Substitutions in a nanobody designed against a Brassicaceae pectinesterase inhibitor domain protein

The starting design was a 121-residue nanobody (VHH), modelled against a largely helical face of a pectinesterase inhibitor domain-containing protein from Brassicaceae.

Target: MKGLASISLDATTKKFNVTLTYYISVLKNVRGRVDFERYGTCIEEYGAAVDRFLPAVKADLKAKKYPEAMSEMKDVVAKPGYCEDQFAGESPVTARNKAVHDIADMTADIIKTL

Starting nanobody: DVQLQESGGGSVQAGGSLTLSCTASGLTFGTYSLGWYRQAPGKERELIATIFYGGRPVYKDSVQGRFIITRDNTGDNTKSTVTLQMNRLKPEDTAVYYCNTFDFATARMTWGQGTRVTVSS

This is the structural model for those sequences.
Amino acid sequence: MKGLASISLDATTKKFNVTLTYYISVLKNVRGRVDFERYGTCIEEYGAAVDRFLPAVKADLKAKKYPEAMSEMKDVVAKPGYCEDQFAGESPVTARNKAVHDIADMTADIIKTL
Amino acid sequence: DVQLQESGGGSVQAGGSLTLSCTASGLTFGTYSLGWYRQAPGKERELIATIFYGGRPVYKDSVQGRFIITRDNTGDNTKSTVTLQMNRLKPEDTAVYYCNTFDFATARMTWGQGTRVTVSS
């Protein structure tokens, strides 16, 4: 289980990074303020996960601080939804956000068993 | 209220470099992006570069590799300085450059008063 949590966390981190790279590539070519705000929000939320929360989960799992790891992981699970909500029902990235949410949610379920 | 103070503009020959600076003060706790826009005569204001709270930069393609945006926060987190190092400047970079903040908690944008950059051929 501890090995499974680490493997799942690494996969979640990779998926966050790939998706973040995509949102950055889109932002470079946006033409309006509305799309800048939408993709900018996505970059901030996914970036926070990649830069702060996912590393914190990894460190806390290694230290066997499971309640702390779970708290941080719940924050990670929420990030794709914050991105999705910015589009107010007009999201062209729903499938991307769902895929990331689902792998993050799976990692949280694994951490819960610890 | 957020206050923005730009500096560093001026005139330079093509191929030269300039550094723009902007100090944002009056920030509340929260996540902010900081950025630079420009407006050339007769043209619309356009995004040049932005740097997100986590430090990730994004650039307009035409300045990628020539411009470098960096961000430095004070220890009290109510003040930030954003810097735009502009290298290998071209006459088409001539514009008024505006510092900008976006507050993700309130969805508010704040704009500086602008600093003029002139690149002569």

Residues are numbered sequentially along each chain, not by an antibody scheme. In CDR2, Phe52 lay against target Leu27, Gly40, Ile43 and Glu44, flanked by contacts from Thr50, Tyr53, Arg56 and Val58. CDR3 contributed Phe102, Phe104 and Met109, spanning target Arg33 to Glu44. All structures and binding effects described here were computed, not measured. Each mutant was made from, and compared with, the best design so far, termed the incumbent.

1. Phe52Tyr added a hydroxyl to the binder ring that lay against target Leu27, Gly40, Ile43 and Glu44. The calculation strongly disfavored it, and no reliable binding mode emerged. This largely nonpolar site may have offered the hydroxyl neither room nor a partner.

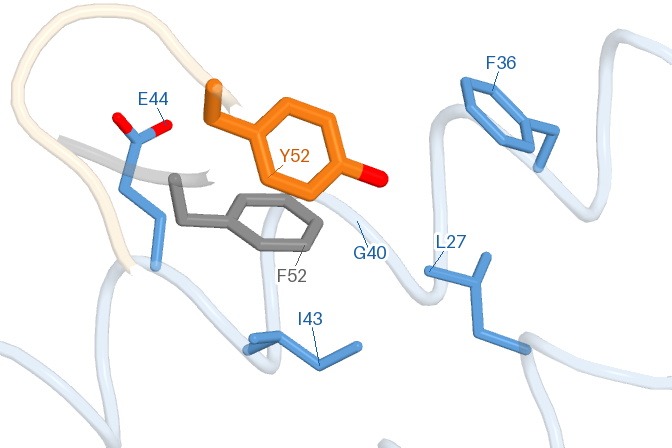
Phe52Tyr near target Leu27, Phe36, Gly40, Ile43 and Glu44, with the old side chain gray, the new one orange and target residues blue. Dashes in these pictures mark polar contacts in a single prediction; the discussion ignores those that don't recur across predictions.

2. Ser33Lys, Phe52Lys and Phe104Asn changed a CDR1 residue without steady contacts and both rings covering target Gly40 and Glu44. The mutant was strongly disfavored and could not be placed with confidence. Glycine leaves an exposed patch of helix that flat rings cover well and polar side chains probably covered poorly.

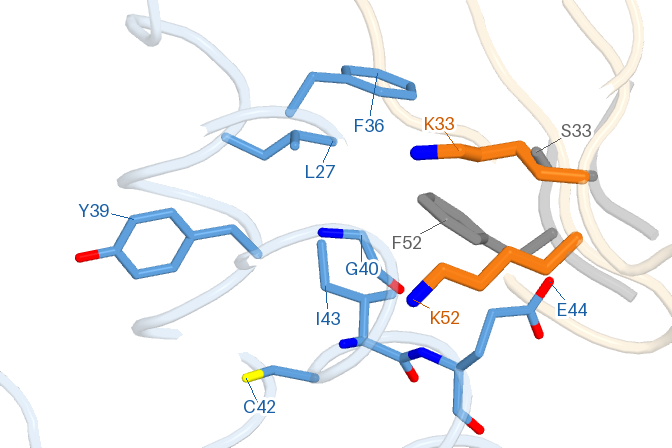
Phe52Lys and Ser33Lys, overlaid on the incumbent's pose, near target Leu27, Phe36, Gly40, Ile43 and Glu44.

3. Ser33Thr and Phe52Leu were combined with Tyr59Phe, at a CDR2 residue that grazed target Lys28. This set was also strongly disfavored, with an uncertain pose. Hydrophobicity alone may not have sufficed at binder position 52, although leucine was not tested separately.

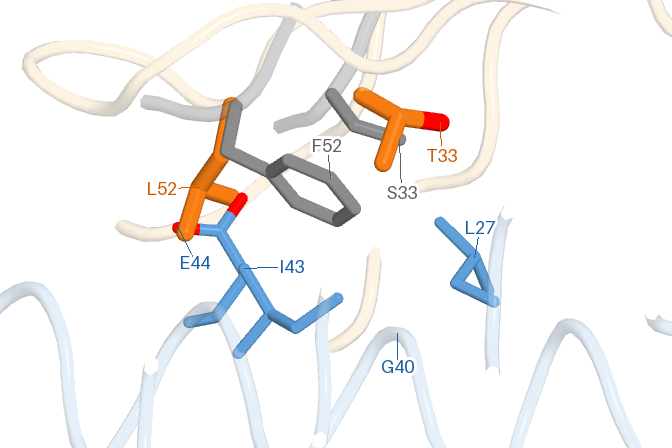
Phe52Leu and Ser33Thr, overlaid on the incumbent's pose, near target Leu27, Gly40, Ile43 and Glu44.

4. Gly54Gln, Tyr59Phe and Phe102Trp altered a glycine marginally touching target Glu44 and Asp51, the tyrosine beside target Lys28, and the ring against target Glu37. The calculation disfavored the mutant and gave no dependable pose. Added bulk at binder position 54 or 102 may have crowded the interface.

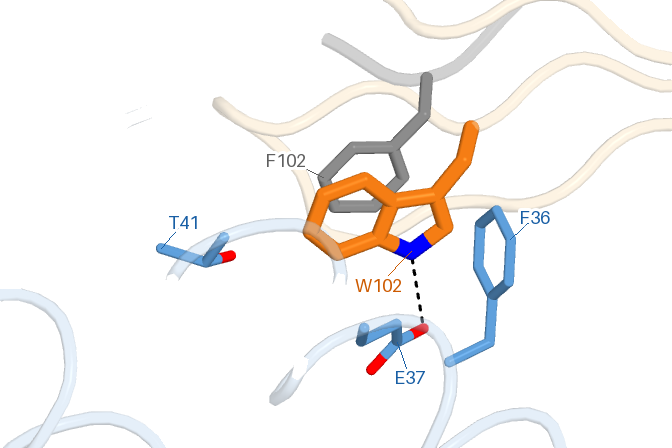
Phe102Trp near target Phe36, Glu37 and Thr41.

5. Arg56Lys replaced the residue that contacted target Leu20 and formed a salt bridge with Asp51. It came with Tyr59Thr and Ala107Gly, at residues brushing target Lys28 and Glu37, respectively. The combination was disfavored, and its placement was unresolved. Lysine kept the charge but may have lacked the reach and hydrogen-bonding geometry of arginine.

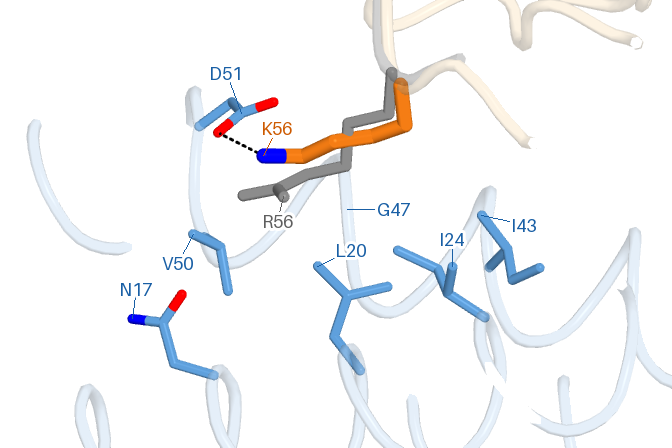
Arg56Lys near target Leu20, Ile24, Val50 and Asp51.

6. Tyr53Asp changed a residue making a backbone hydrogen bond to target Glu44, while Phe104Gln removed the ring over target Gly40, Thr41 and Glu44. The pair was disfavored and yielded no trustworthy complex. Repulsion between the aspartate and Glu44, or the lost ring, could have been responsible.

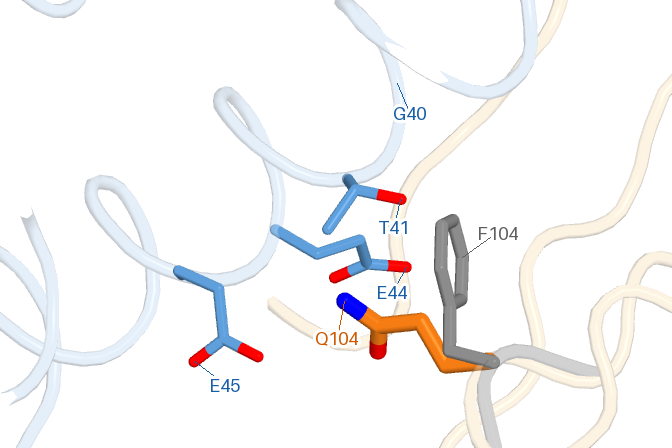
Phe104Gln, overlaid on the incumbent's pose, near target Gly40, Thr41, Glu44 and Glu45.

7. Tyr53Phe, Arg56Lys and Val58Tyr affected the CDR2 residues bonded to target Glu44 and Asp51, and the valine nestled against target Ile24, Leu27 and Lys28. The calculation strongly disfavored them, leaving the pose in doubt. A ring may have been too large for the valine's site, compounding any cost of losing arginine.

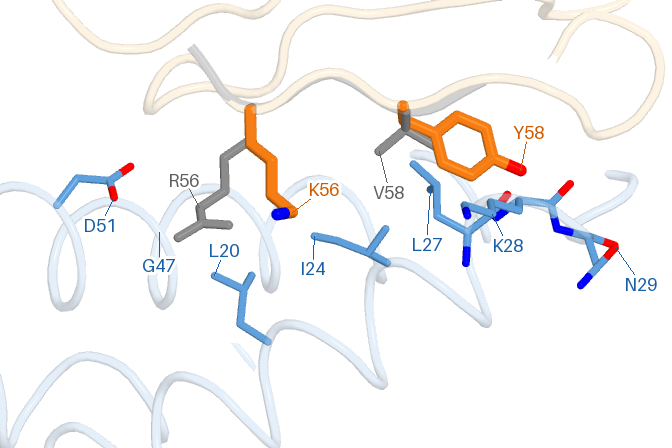
Arg56Lys and Val58Tyr, overlaid on the incumbent's pose, near target Leu20, Ile24, Leu27, Lys28 and Asp51.

8. Phe52His, Arg56Asn and Phe104Thr replaced both rings over target Gly40 and the partner of target Asp51. The mutant was strongly disfavored, with no credible pose. Losing nonpolar surface and a charge pair together probably removed too much of the interface.

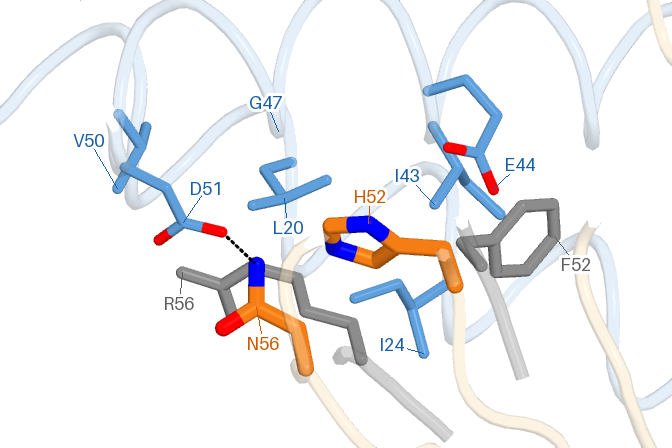
Phe52His and Arg56Asn near target Leu20, Ile43, Glu44 and Asp51.

9. Phe102Leu and Phe104Pro exchanged the CDR3 rings lying along target Glu37, Gly40, Thr41 and Glu44. These substitutions were disfavored and the docking was uncertain. Smaller side chains presumably covered less helix, and proline may also have reshaped the loop.

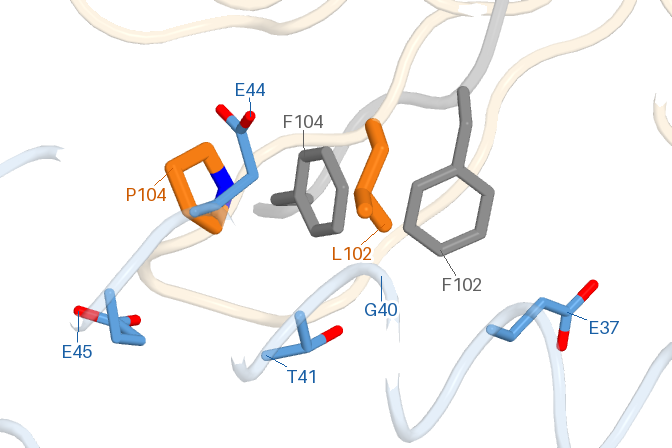
Phe104Pro and Phe102Leu near target Glu37, Gly40, Thr41 and Glu44.

10. Ala107Lys lengthened a CDR3 residue that only grazed target Glu37. The calculation favored it, and this mutant became the incumbent. Lys107 made a backbone hydrogen bond with target Arg33 and a hydrogen bond to Gln86. A long, positive side chain apparently suited this edge, reaching a polar partner beyond alanine's range, with acidic Glu37 nearby.

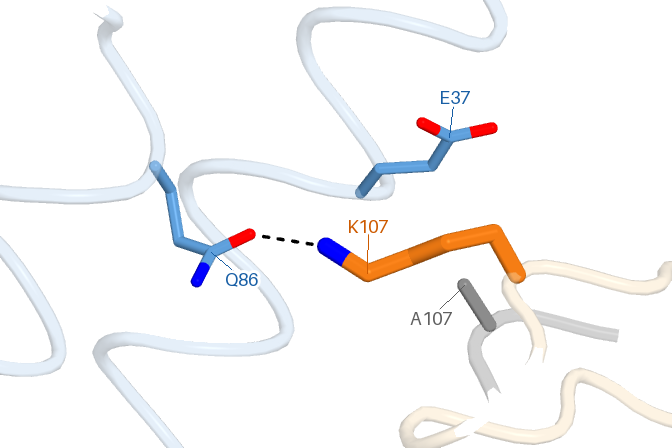
Ala107Lys near target Glu37 and Gln86.

11. Ser33Ala, at a residue now brushing target Phe36, accompanied Phe52Tyr and Val58Phe, whose original side chains both contacted target Leu27. The mutant was strongly disfavored and lacked a reliable pose. Tyr52 had been strongly disfavored alone and may have accounted for the result.

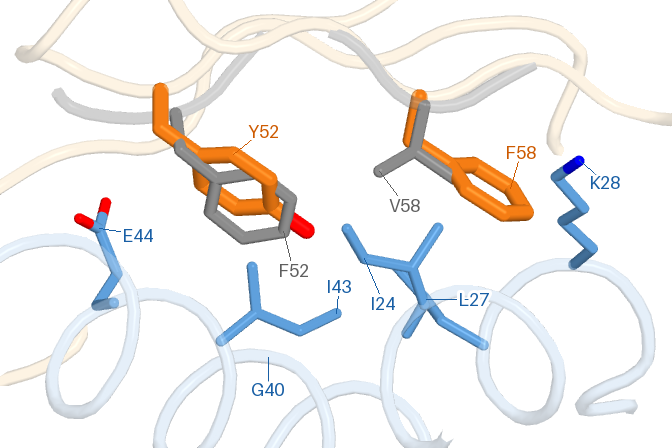
Phe52Tyr and Val58Phe, overlaid on the incumbent's pose, near target Ile24, Leu27, Lys28 and Ile43.

12. Tyr53Leu, Arg56Lys and Val58Leu revisited the CDR2 contacts with target Glu44, Asp51 and the Ile24, Leu27 and Lys28 patch. Although the last two were conservative, the calculation strongly disfavored the set and settled on no clear binding mode. Exact side-chain shape may have mattered here, but Arg56Lys was never tested alone.

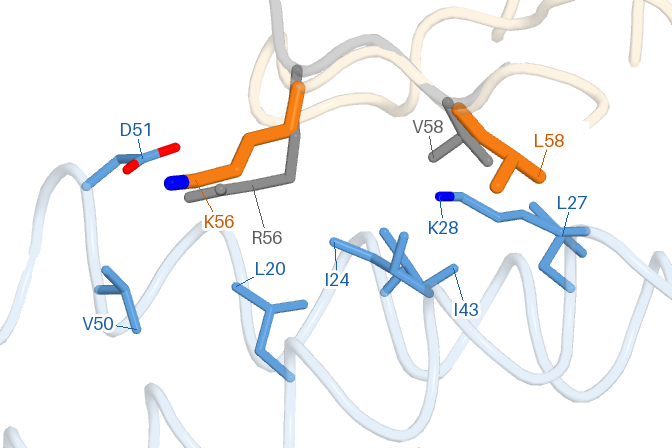
Arg56Lys and Val58Leu, overlaid on the incumbent's pose, near target Leu20, Ile24, Leu27 and Asp51.

13. Tyr53Asp and Arg56Glu put acids in place of the partners of target Glu44 and Asp51, while Phe102Leu removed a ring now contacting target Phe36 and Glu37. The mutant was strongly disfavored, its position poorly defined. Like charges facing each other were a plausible cause.

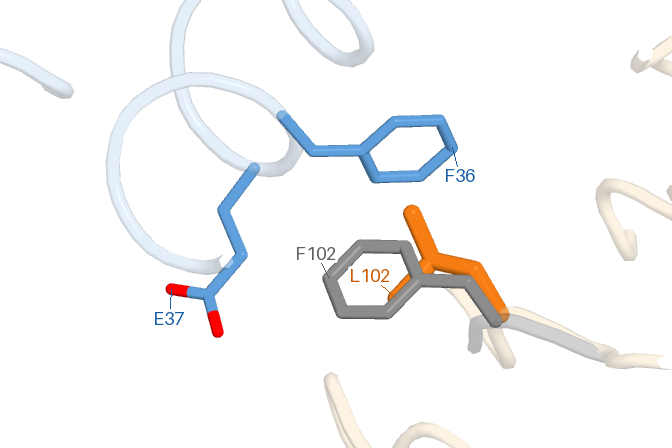
Phe102Leu, overlaid on the incumbent's pose, near target Phe36 and Glu37.

14. Thr50Ser trimmed a residue in slight contact with target Leu27 and Phe36, and Arg56Tyr replaced the arginine spanning target Leu20 and Asp51. The calculation strongly disfavored the pair, and no convincing complex formed. Loss of the salt bridge seemed the likelier explanation.

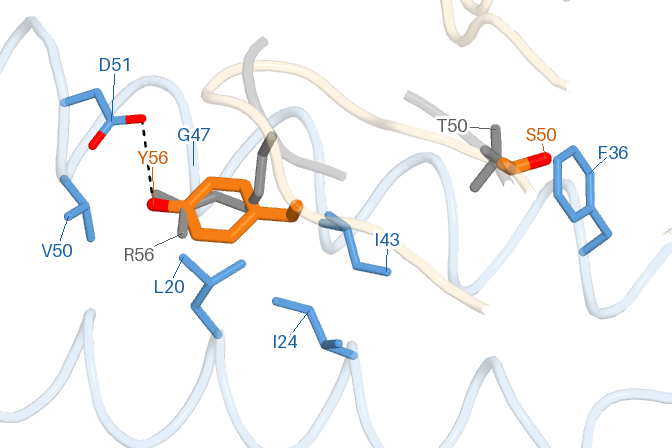
Arg56Tyr and Thr50Ser near target Leu20, Phe36 and Asp51.

15. Thr31Ser changed a CDR1 residue grazing target Glu44, Tyr53Ser shortened the residue with a backbone bond to that glutamate, and Ala105Val altered a CDR3 position without steady contacts. The mutant was strongly favored and became the incumbent, retaining Lys107. Both serines hydrogen-bonded to Glu44, and the backbone bond persisted, whereas Val105 still made no steady contact. Small hydroxyl donors probably suited the carboxylate, although no substitution was isolated.

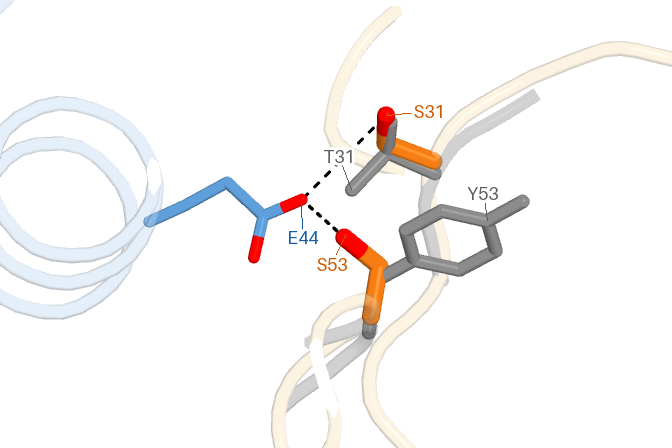
Tyr53Ser and Thr31Ser near target Glu44.

16. Phe52Arg replaced the ring against target Leu27, Gly40, Ile43 and Glu44, and Arg108Val changed a CDR3 residue lightly touching target Arg33. Together they were strongly disfavored, with no secure pose. Any attraction to Glu44 probably could not offset placing a charge in a largely nonpolar site.

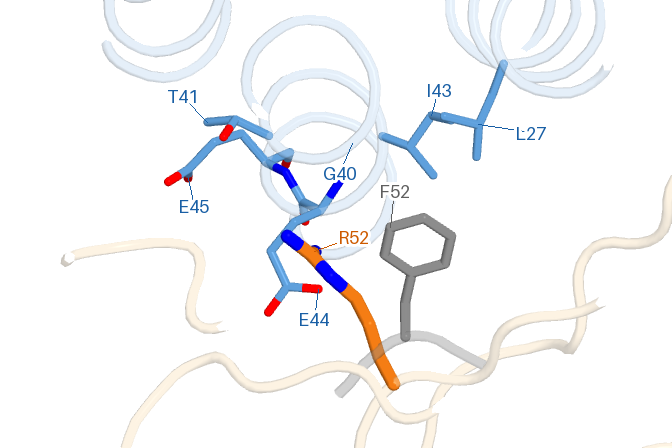
Phe52Arg, overlaid on the incumbent's pose, near target Leu27, Gly40, Ile43 and Glu44.

17. Ser33Thr and Tyr59Asp changed residues marginally touching target Phe36 and Lys28, respectively. The calculation was essentially indifferent, and the incumbent was kept. Thr33 still only brushed Phe36, while Asp59 gained a salt bridge and a backbone hydrogen bond with Lys28. Binder Leu47 and Lys60 also gained contacts, but binder Asp61 lost its salt bridge to Lys28 and Val58 lost its packing there. The lysine appeared to have merely exchanged partners.

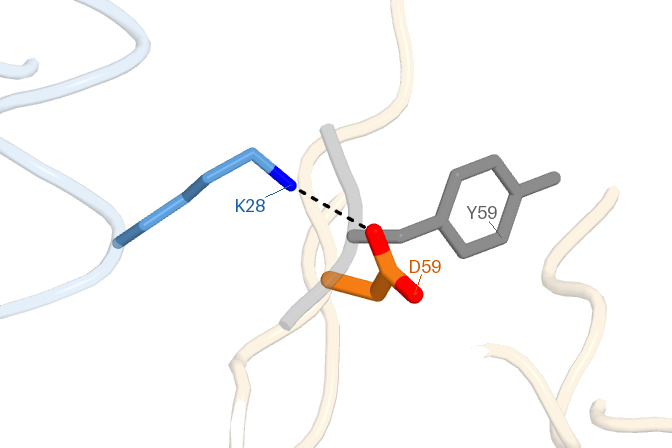
Tyr59Asp near target Lys28.

18. Gly55Asn changed a CDR2 residue without steady contacts, and Met109Glu replaced the methionine against target Arg33 and Phe36. The pair was favored by the calculation and was retained. Glu109 formed a salt bridge with Arg33, while Asn55 remained without a steady partner. Binder Leu47 and Phe52 gained packing against target Phe36, as did Ser31 against Glu44, but Val58 lost contact with Ile24. The new charge pair was the likeliest benefit, though an indirect effect of Asn55 was not excluded.

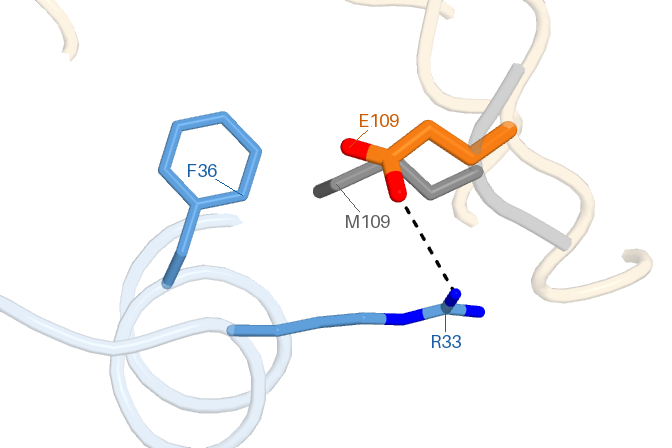
Met109Glu near target Arg33 and Phe36.

Mutant 18 was the best design overall, with a confidently predicted interface, and was strongly favored over the start. It carried Thr31Ser, Tyr53Ser, Gly55Asn, Ala105Val, Ala107Lys and Met109Glu.

Final nanobody: DVQLQESGGGSVQAGGSLTLSCTASGLTFGSYSLGWYRQAPGKERELIATIFSGNRPVYKDSVQGRFIITRDNTGDNTKSTVTLQMNRLKPEDTAVYYCNTFDFVTKRETWGQGTRVTVSS

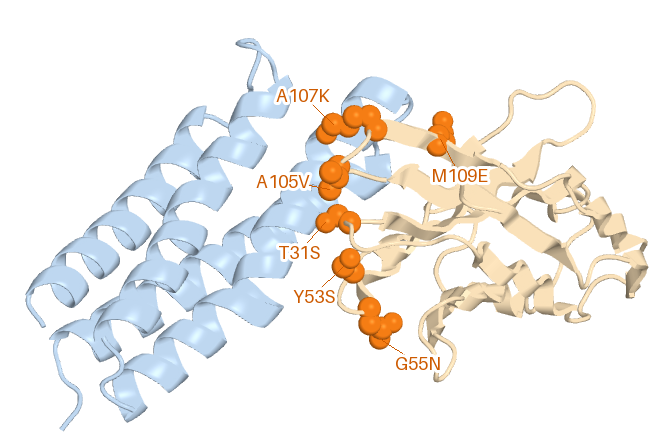
The final complex, with the target pale blue, the binder pale orange and side chains differing from the start as orange spheres.

The predictions favored a nonpolar core on this target: binder Phe52 against target Leu27, Phe36, Gly40, Ile43 and Glu44, Phe102 and Phe104 along the helix from Arg33 to Glu44, compact Val58 against Leu27 and Lys28, and framework Leu47 against Phe36. Around it, they favored matched polar partners: Arg56 for target Asp51, serines at 31 and 53 for Glu44, Glu109 for Arg33, and Lys107 for Gln86 and, in the final model, Glu37. Framework Lys60 and Asp61 engaged target Lys28, where another acid brought no net gain.

The predictions argued against even an added hydroxyl on binder Phe52. They also disfavored every mutant that replaced Arg56, Phe102 or Phe104, enlarged Val58, or set an acid opposite target Glu44 or Asp51, although those changes were tested only in combinations.